# Mutating a minibinder against decaprenylphosphoryl-2-keto-beta-D-erythro-pentose reductase

The starting design is a 63-residue minibinder with three helices and a short C-terminal strand, lying against decaprenylphosphoryl-2-keto-beta-D-erythro-pentose reductase from Actinomycetes. All structures and binding outcomes here are computed predictions, with no assay behind them.

Target sequence: MLGDAEGAWQDPEQALEMAEINYTAPVHLGVLLANRMRAQGHGRIVLLSSVAGERIRRSNFVYGSTKAGVDGFYRGMSEALRGSGVGVLVVRPGFVRSKMTAGLRAAPLAVTPEEVAAEVVEGVRTQRSVIWVPKLFQLIMLVLRHVPQAIFRKLPF

Starting binder: MSSGGFLYEDPDPNVRKLALKMMEYEPLKEAIEIARRVFERAIERLREAGEEEKYNLYVVPTQ

Predicted starting complex, target first:
């Protein structure tokens, strides 16, 4: 699972596999989709990113670094595609409830895939490049990104 | 043909191959299921509004 930070970064094969699947594959896919959509003259590519890449944690930095990387790649691609008829929307959700977690106590600010989809549709209609779901996470992550490392290191997550 | 389905149903075999590689990685399975549900609900909303072809939307999962 994604929470085994010690195993992930201490095993080169595991770390490289995570980078391949969580970064390289989405990058490859994004370029393929962007090229096709540019040839078609229209399209919308939606990346389901994560808030985990905005401030990388000690407990899960292999995962967090791949999210920061792919988030950055898609945001750069969004700029490269300006004026082409193709848009890129980077979605930064917090905790998203699944059917497998329906019986568990919901995390604060948890959202459903339906709620994420509604925000995605709104974002593409209004030509956004980045959205947070829920929107409060924009403020939360803005604050967290500016916490000094000495203080952030002492946080329990 | 309208939505083309989620990524591994895409007409381009290179897209399908990448999606299948990502799907076979066990730690990503929940994230891919979430992305599938988001895609389906978004497409449903766009289809109900007659906008599916207008946006030509694809959702890329990353866990």
């Amino acid at each position: 699972m994604l929470g085994d930070a010690e195993g992930a970064w201490q095993d080169p094969e595991q770390a490289l596999e995570m980078a391949e699947i969580n970064y390289t594959a989405p990058v490859h896919l994004g370029v393929l989709l962007a090229n096709r959509m540019r040839a078609q003259g229209h399209g919308r590519i939606v990346l389901l990113s994560s808030v985990a890449g905005e401030r990388i944690r000690r407990s899960n930095f292999v995962y967090g670094s791949t999210k920061a990387g792919v988030d950055g790649f898609y945001r750069g691609m969004s700029e490269a595609l300006r004026g082409s008829g193709v848009g890129v929307l980077v979605v930064r959700p917090g905790f998203v409830r699944s059917k497998m977690t329906a019986g568990l106590r919901a995390a604060p600010l948890a959202v459903t895939p339906e709620e994420v989809a509604a925000e995605v549709v709104e974002g593409v209609r209004t030509q956004r490049s980045v959205i947070w779901v829920p929107k409060l996470f924009q403020l939360i992550m803005l604050v967290l990104r500016h916490v000094p490392q000495a203080i952030f290191r002492k946080l329990p997550f | 043909m309208s939505s083309g389905g989620f990524l591994y149903e895409d007409p381009d075999p290179n897209v399908r191959k990448l999606a299948l590689k990502m799907m076979e990685y066990e730690p990503l399975k929940e994230a891919i299921e979430i992305a599938r549900r988001v895609f389906e609900r978004a497409i449903e909303r766009l289809r109900e509004a007659g906008e599916e072809e207008k946006y030509n939307l694809y959702v890329v999962p990353t866990q």

Binder residues Y55 to V60 pair, backbone to backbone, with the target strand from R44 to L48. Binder helix 1 lies along the target helix carrying I21, L29 and L32, while helix 2 runs from the target's S98 loop across its P113 to V121 surface. Salt bridges reach target E20, R36, E114 and R125. Each mutant is made from, and compared with, the best design so far.

1. With E51P+E53K, the predicted interaction is undermined. In binder helix 3, E51 forms a salt bridge with target R125, and the E53 backbone hydrogen-bonds to target H42. Neither replacement keeps a stable contact. Proline removes the charge and may distort the helix, though the two mutations cannot be judged separately.

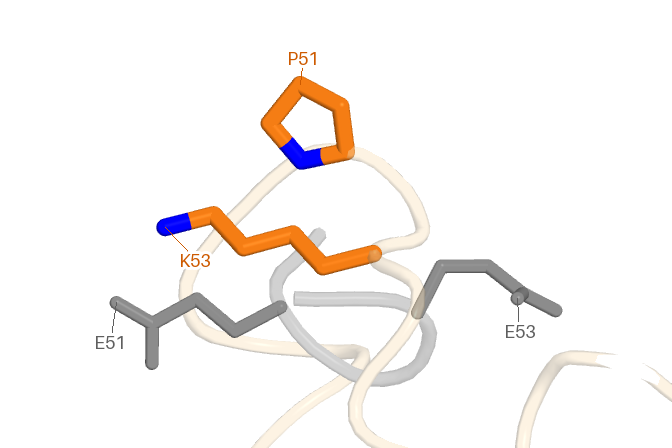
E51P+E53K, with the old binder laid onto the new pose, old side chains gray and new ones orange; target residues, blue in close-ups, are too distant to appear. Here and below, any dashes link polar atoms that lie close in one sampled model; the text goes by what most predictions agree on, which may be fewer bonds.

2. The binder carrying L7F+V59W roughly matches the starting design in predicted binding and is not kept. In the N-terminal loop, F7 loses leucine's contact with target L29. On the strand, V59 rests against target V46 and L48, whereas tryptophan only grazes V46. The extra aromatic surface apparently goes unused.

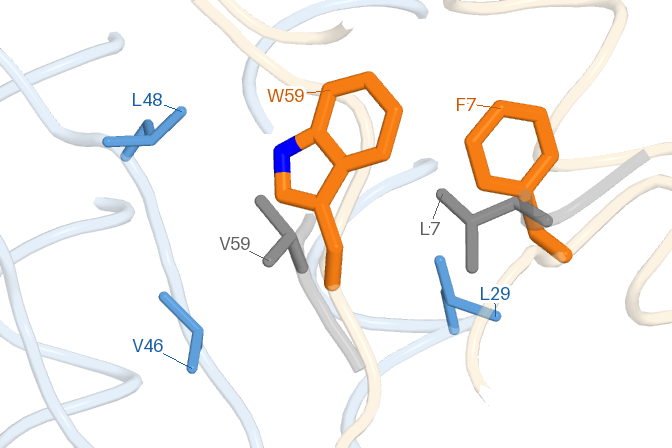
L7F+V59W with target L29, V46 and L48.

3. For V59I, the computed change is an increase in binding. Isoleucine meets the same target residues as valine, V46 and L48. It keeps the beta branching that suits a strand, and its extra carbon probably fills this hydrophobic spot better. V59I is carried forward.

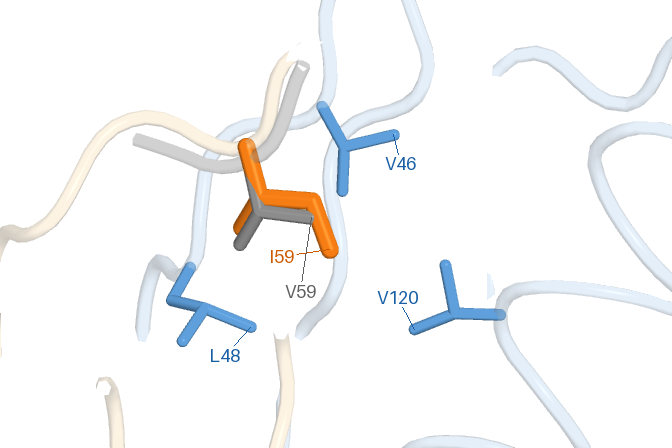
V59I with target V46, L48 and V120.

4. Y58F has essentially no effect on predicted binding and is not adopted here. Removing this strand residue's hydroxyl ends its hydrogen bond to target R36, and contact with target L33 also goes. The M37 contact and backbone pairing with R44 and V46 remain, so the hydroxyl seems dispensable.

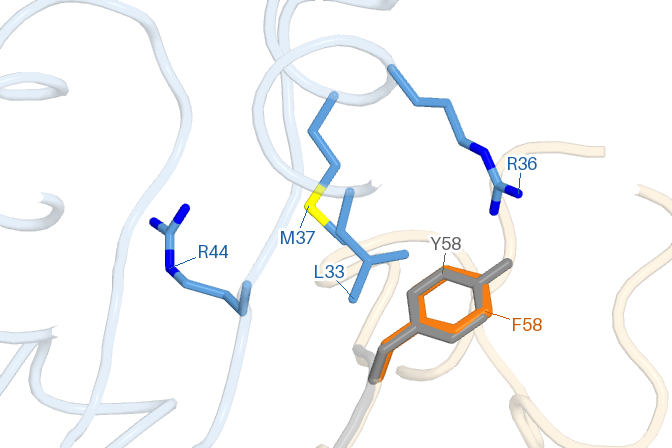
Y58F with target L33, R36, M37 and R44.

5. The Y25K+Y58F mutant is expected to bind more avidly than the best design so far. Binder Y25, in the loop after helix 1, lies against target E17, M18 and I21. Lysine keeps only I21, which binder P27 now also reaches, while F58 sits against target L29 and L33. Since Y58F alone is neutral, the gain seems to need Y25K, perhaps because a positive charge suits the neighbourhood of target E17, although no salt bridge appears. Both mutations are carried forward.

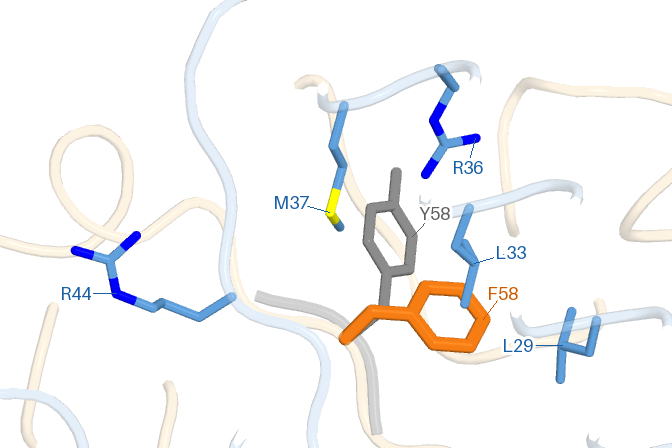
Y58F, from Y25K+Y58F, with target L29, L33, R36, M37 and R44.

6. Q63V leaves the modelled interaction about as strong as before and is not kept. The binder's last residue still touches target I21 and hydrogen-bonds through its backbone to N22 and Y63, which may explain the tolerance. It gains contacts with target L2 and K67, while others lapse elsewhere.

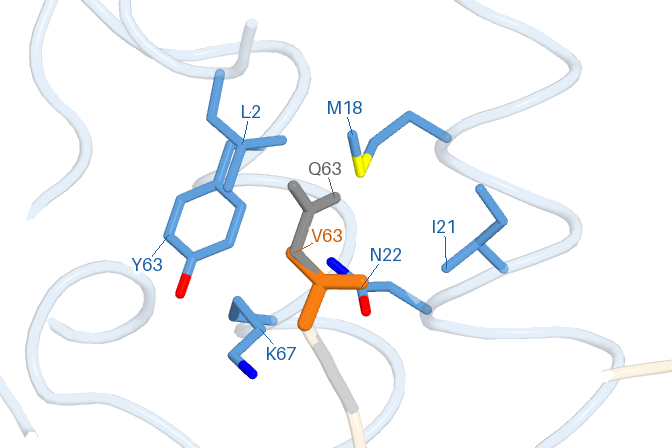
Q63V with target L2, M18, I21, N22, Y63 and K67.

7. The binder carrying A42T underperforms the best design so far in predicted binding. A42, in helix 2, just brushes target A117 and V121. Threonine presses against V121, and binder E53 loses its hydrogen bond to target H42. A larger, beta-branched residue may crowd the site and is less comfortable in a helix.

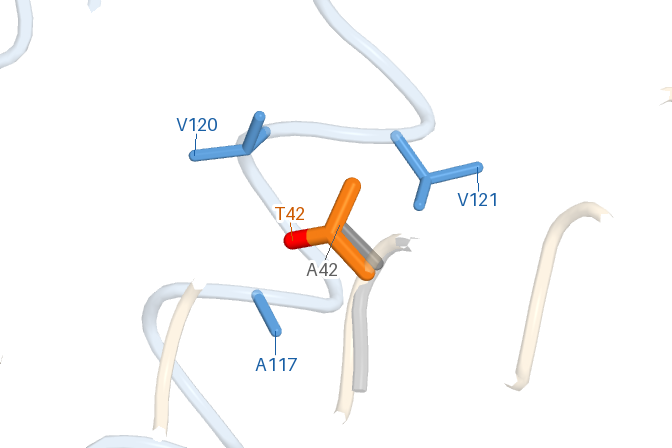
A42T with target A117, V120 and V121.

8. For A35Y, the computed change is a large decrease in binding. This helix 2 alanine lightly touches target L48. Tyrosine finds no lasting contact, and binder L57 and F58 lose target V46 and L29, respectively. The ring probably lacks room and disturbs the strand.

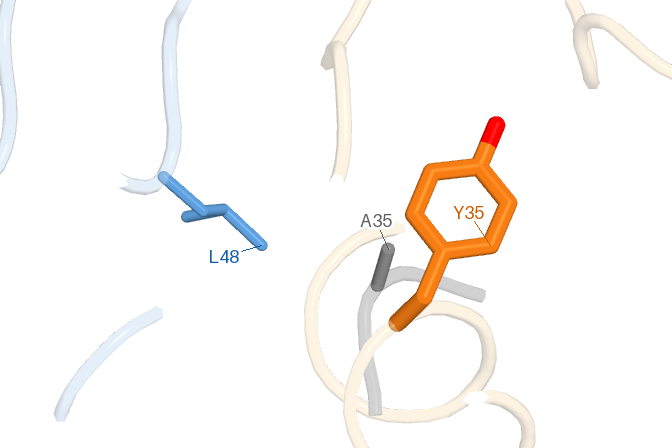
A35Y with target L48.

9. A42V greatly weakens predicted binding. Valine engages target A117, V120 and V121 where alanine only skims the surface, but binder V15, P27 and E53 lose their respective contacts with target L32, I21 and H42. Threonine also loses here, so size or branching is a likelier cause than polarity.

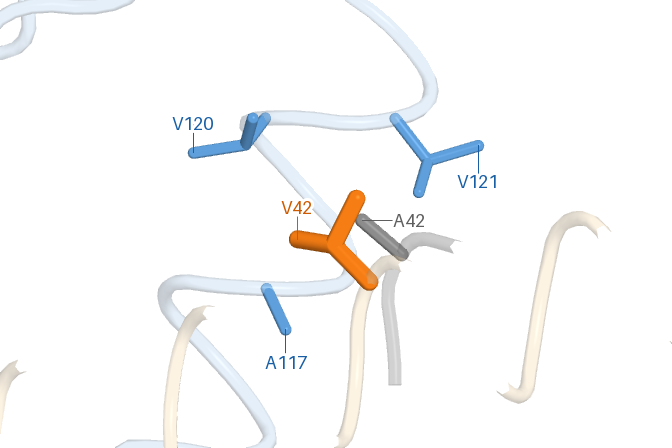
A42V with target A117, V120 and V121.

10. The E51R+E53P mutant is expected to bind far less avidly than the best design so far. Helix 3 again loses its salt bridge to target R125 and its backbone hydrogen bond to target H42. Arginine may be repelled by R125 and proline may strain the backbone, but their separate shares are unknown.

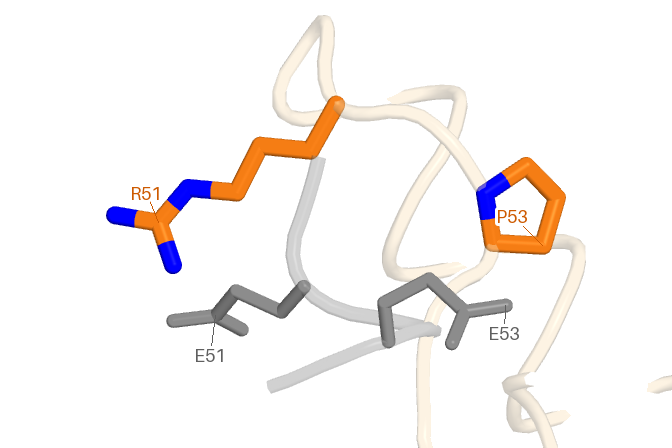
E51R+E53P, with the old binder laid onto the new pose and no target residue near enough to draw.

11. With F58E, the predicted interaction is reinforced. Glutamate preserves the strand pairing and lies against target L33 and M37, where phenylalanine meets L29 and L33. Binder P11, V15 and M22 gain contacts with target R36, L33 and L29, respectively. A negative charge may suit nearby target R36, although this model shows no salt bridge between them. F58E is carried forward.

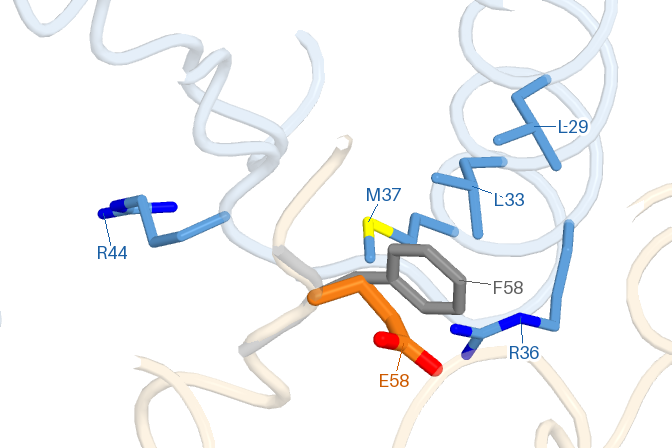
F58E with target L29, L33, R36, M37 and R44.

12. The binder carrying L28I falls short of the best design so far in predicted binding. Both isomers touch target I21 from the start of helix 2, but binder E53 and L57 lose target H42 and V46. The local contacts do not explain the drop; beta branching may fit this helix less well.

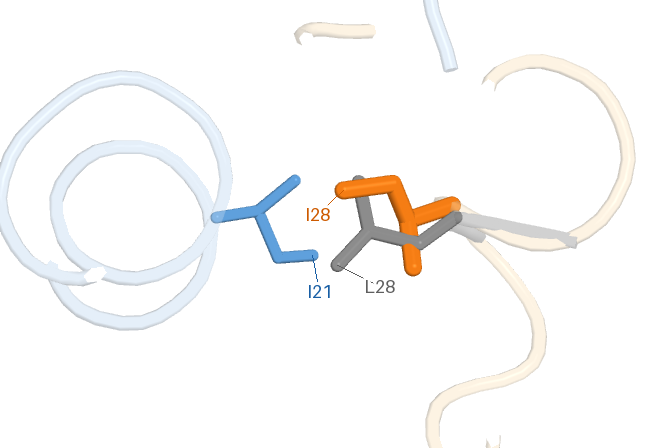
L28I with target I21.

13. For S2Q+P61L, the computed change is a steep decrease in binding. At the binder's N terminus, the S2 backbone hydrogen-bonds to target R36 and Q40, and glutamine holds neither. Just past the strand, L61 trades proline's light touch on target P26 and L29 for contact with L48. Binder P11, N14 and V15 also lose contacts, suggesting that the N-terminal region shifts. Either mutation could be responsible.

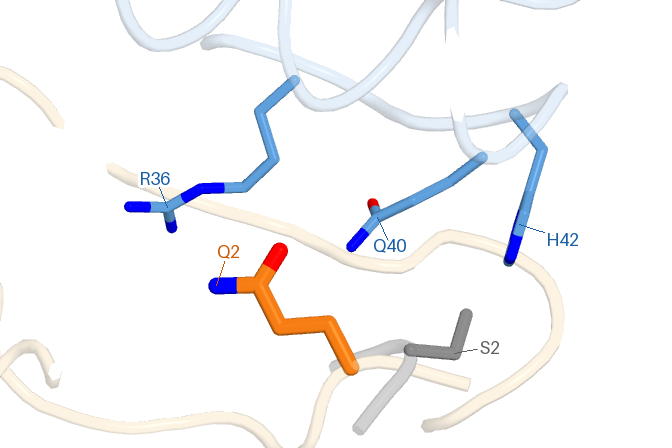
S2Q, from S2Q+P61L, with target R36, Q40 and H42.

14. L28V+E51G sharply weakens predicted binding. V28 still reaches target I21, but G51 cannot form the salt bridge to target R125, and nearby binder E53 and Y55 lose contacts too. Both replacements are poorer helix formers than the originals, so both may contribute.

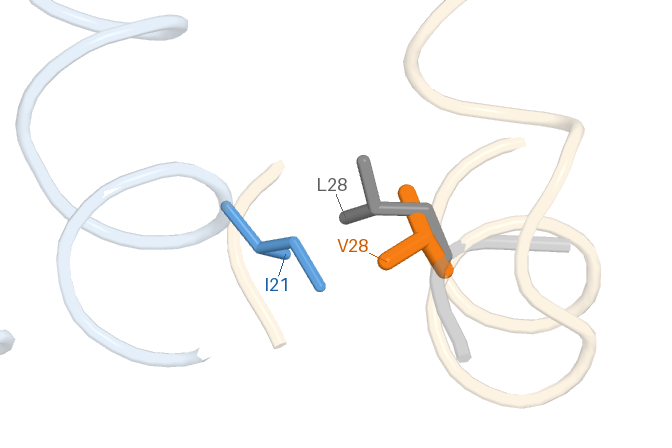
L28V, from L28V+E51G, with target I21.

15. The L7H mutant is expected to bind much less avidly than the best design so far. Histidine keeps this loop's contact with target L29 and adds L33, and binder E58 gains a salt bridge to target R36. However, binder P11, N14 and V15 lose target R36, L32 and L33, respectively. A polar ring on this leucine-rich patch may unsettle the start of helix 1.

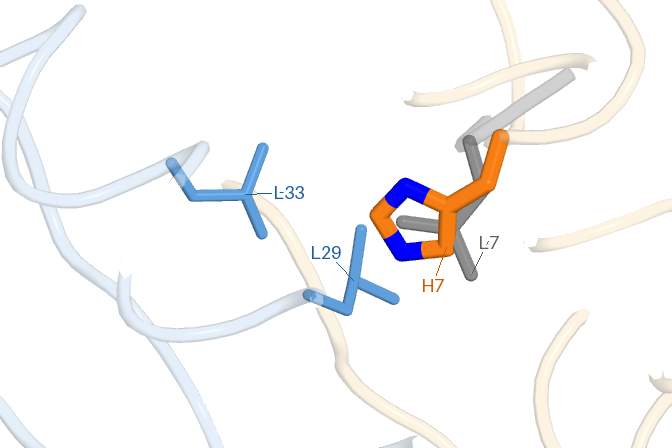
L7H with target L29 and L33.

16. With M22Y, the predicted interaction is severely undermined. Methionine in helix 1 spans target A25 and L29, whereas tyrosine meets A25 and E20. Binder E58 also loses target M37. The flexible methionine probably follows this hydrophobic surface in a way a rigid ring cannot.

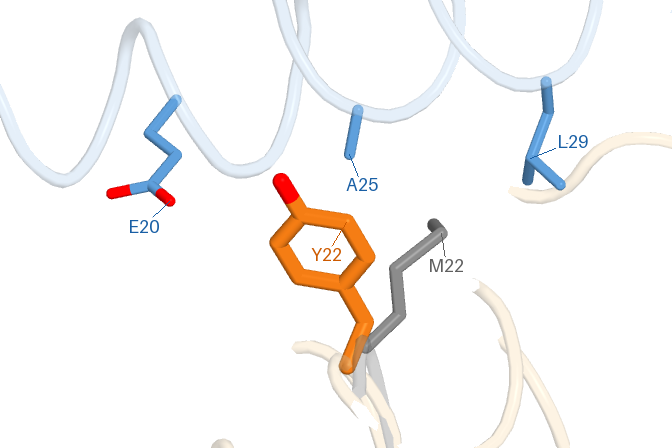
M22Y with target E20, A25 and L29.

17. The binder carrying L18I+R37E falls far below the best design so far in predicted binding. In helix 1, I18 retains leucine's contacts with target H28 and L29, though binder P11, N14 and V15 lose contacts. In helix 2, E37 still touches target P113 but gives up the salt bridge to E114. Charge repulsion and beta branching in a helix are both plausible causes, and neither is isolated.

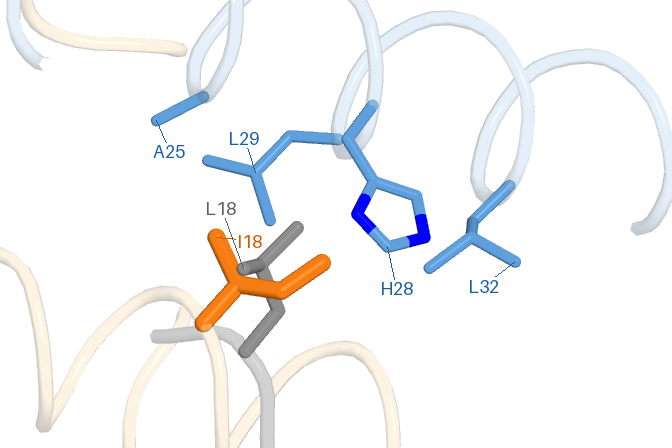
L18I, from L18I+R37E, with target A25, H28, L29 and L32.

The best design overall is mutant 11, which carries Y25K+Y58E+V59I relative to the start. It is predicted to bind far better than the starting design, and its interface is modelled with confidence.

Final binder: MSSGGFLYEDPDPNVRKLALKMMEKEPLKEAIEIARRVFERAIERLREAGEEEKYNLEIVPTQ

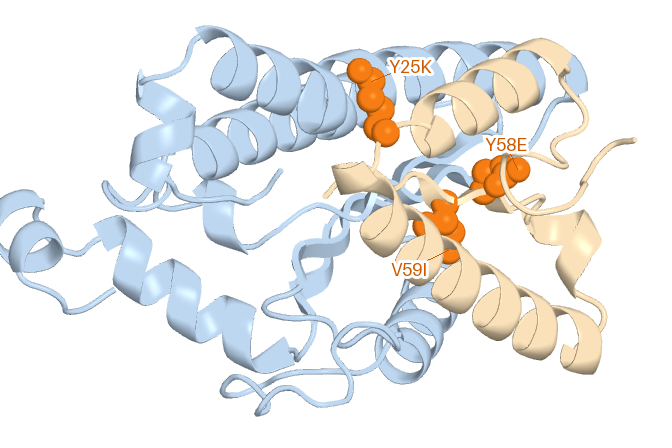
The whole final complex, with the target pale blue, the binder pale orange and side chains that differ from the start as orange spheres.

The predictions favor a binder that pairs its backbone with target R44 to L48 and covers the flanking helices with aliphatic side chains. On the binder strand, isoleucine does best of the residues tried at 59 and glutamate at 58, with V60 making hydrophobic contacts alongside. Binder L7, L18, M22 and L28 cover the target helix from I21 to L29, and lysine appears to suit position 25. Complementary charges look worth keeping, with binder E51 facing target R125 and binder R37 facing target E114, although both are changed only in double mutants. Position 63 accepts glutamine or valine.

The predictions disfavor enlarging binder A35 or A42, beta branching at 28, histidine at 7 and tyrosine at 22. Pairs that put proline or glycine into helix 3 also fare poorly, as does changing S2 and P61 together. Extra contacts at a mutated site are a poor guide on this target, where the models tend to favor side chains that fit without displacing the rest of the interface.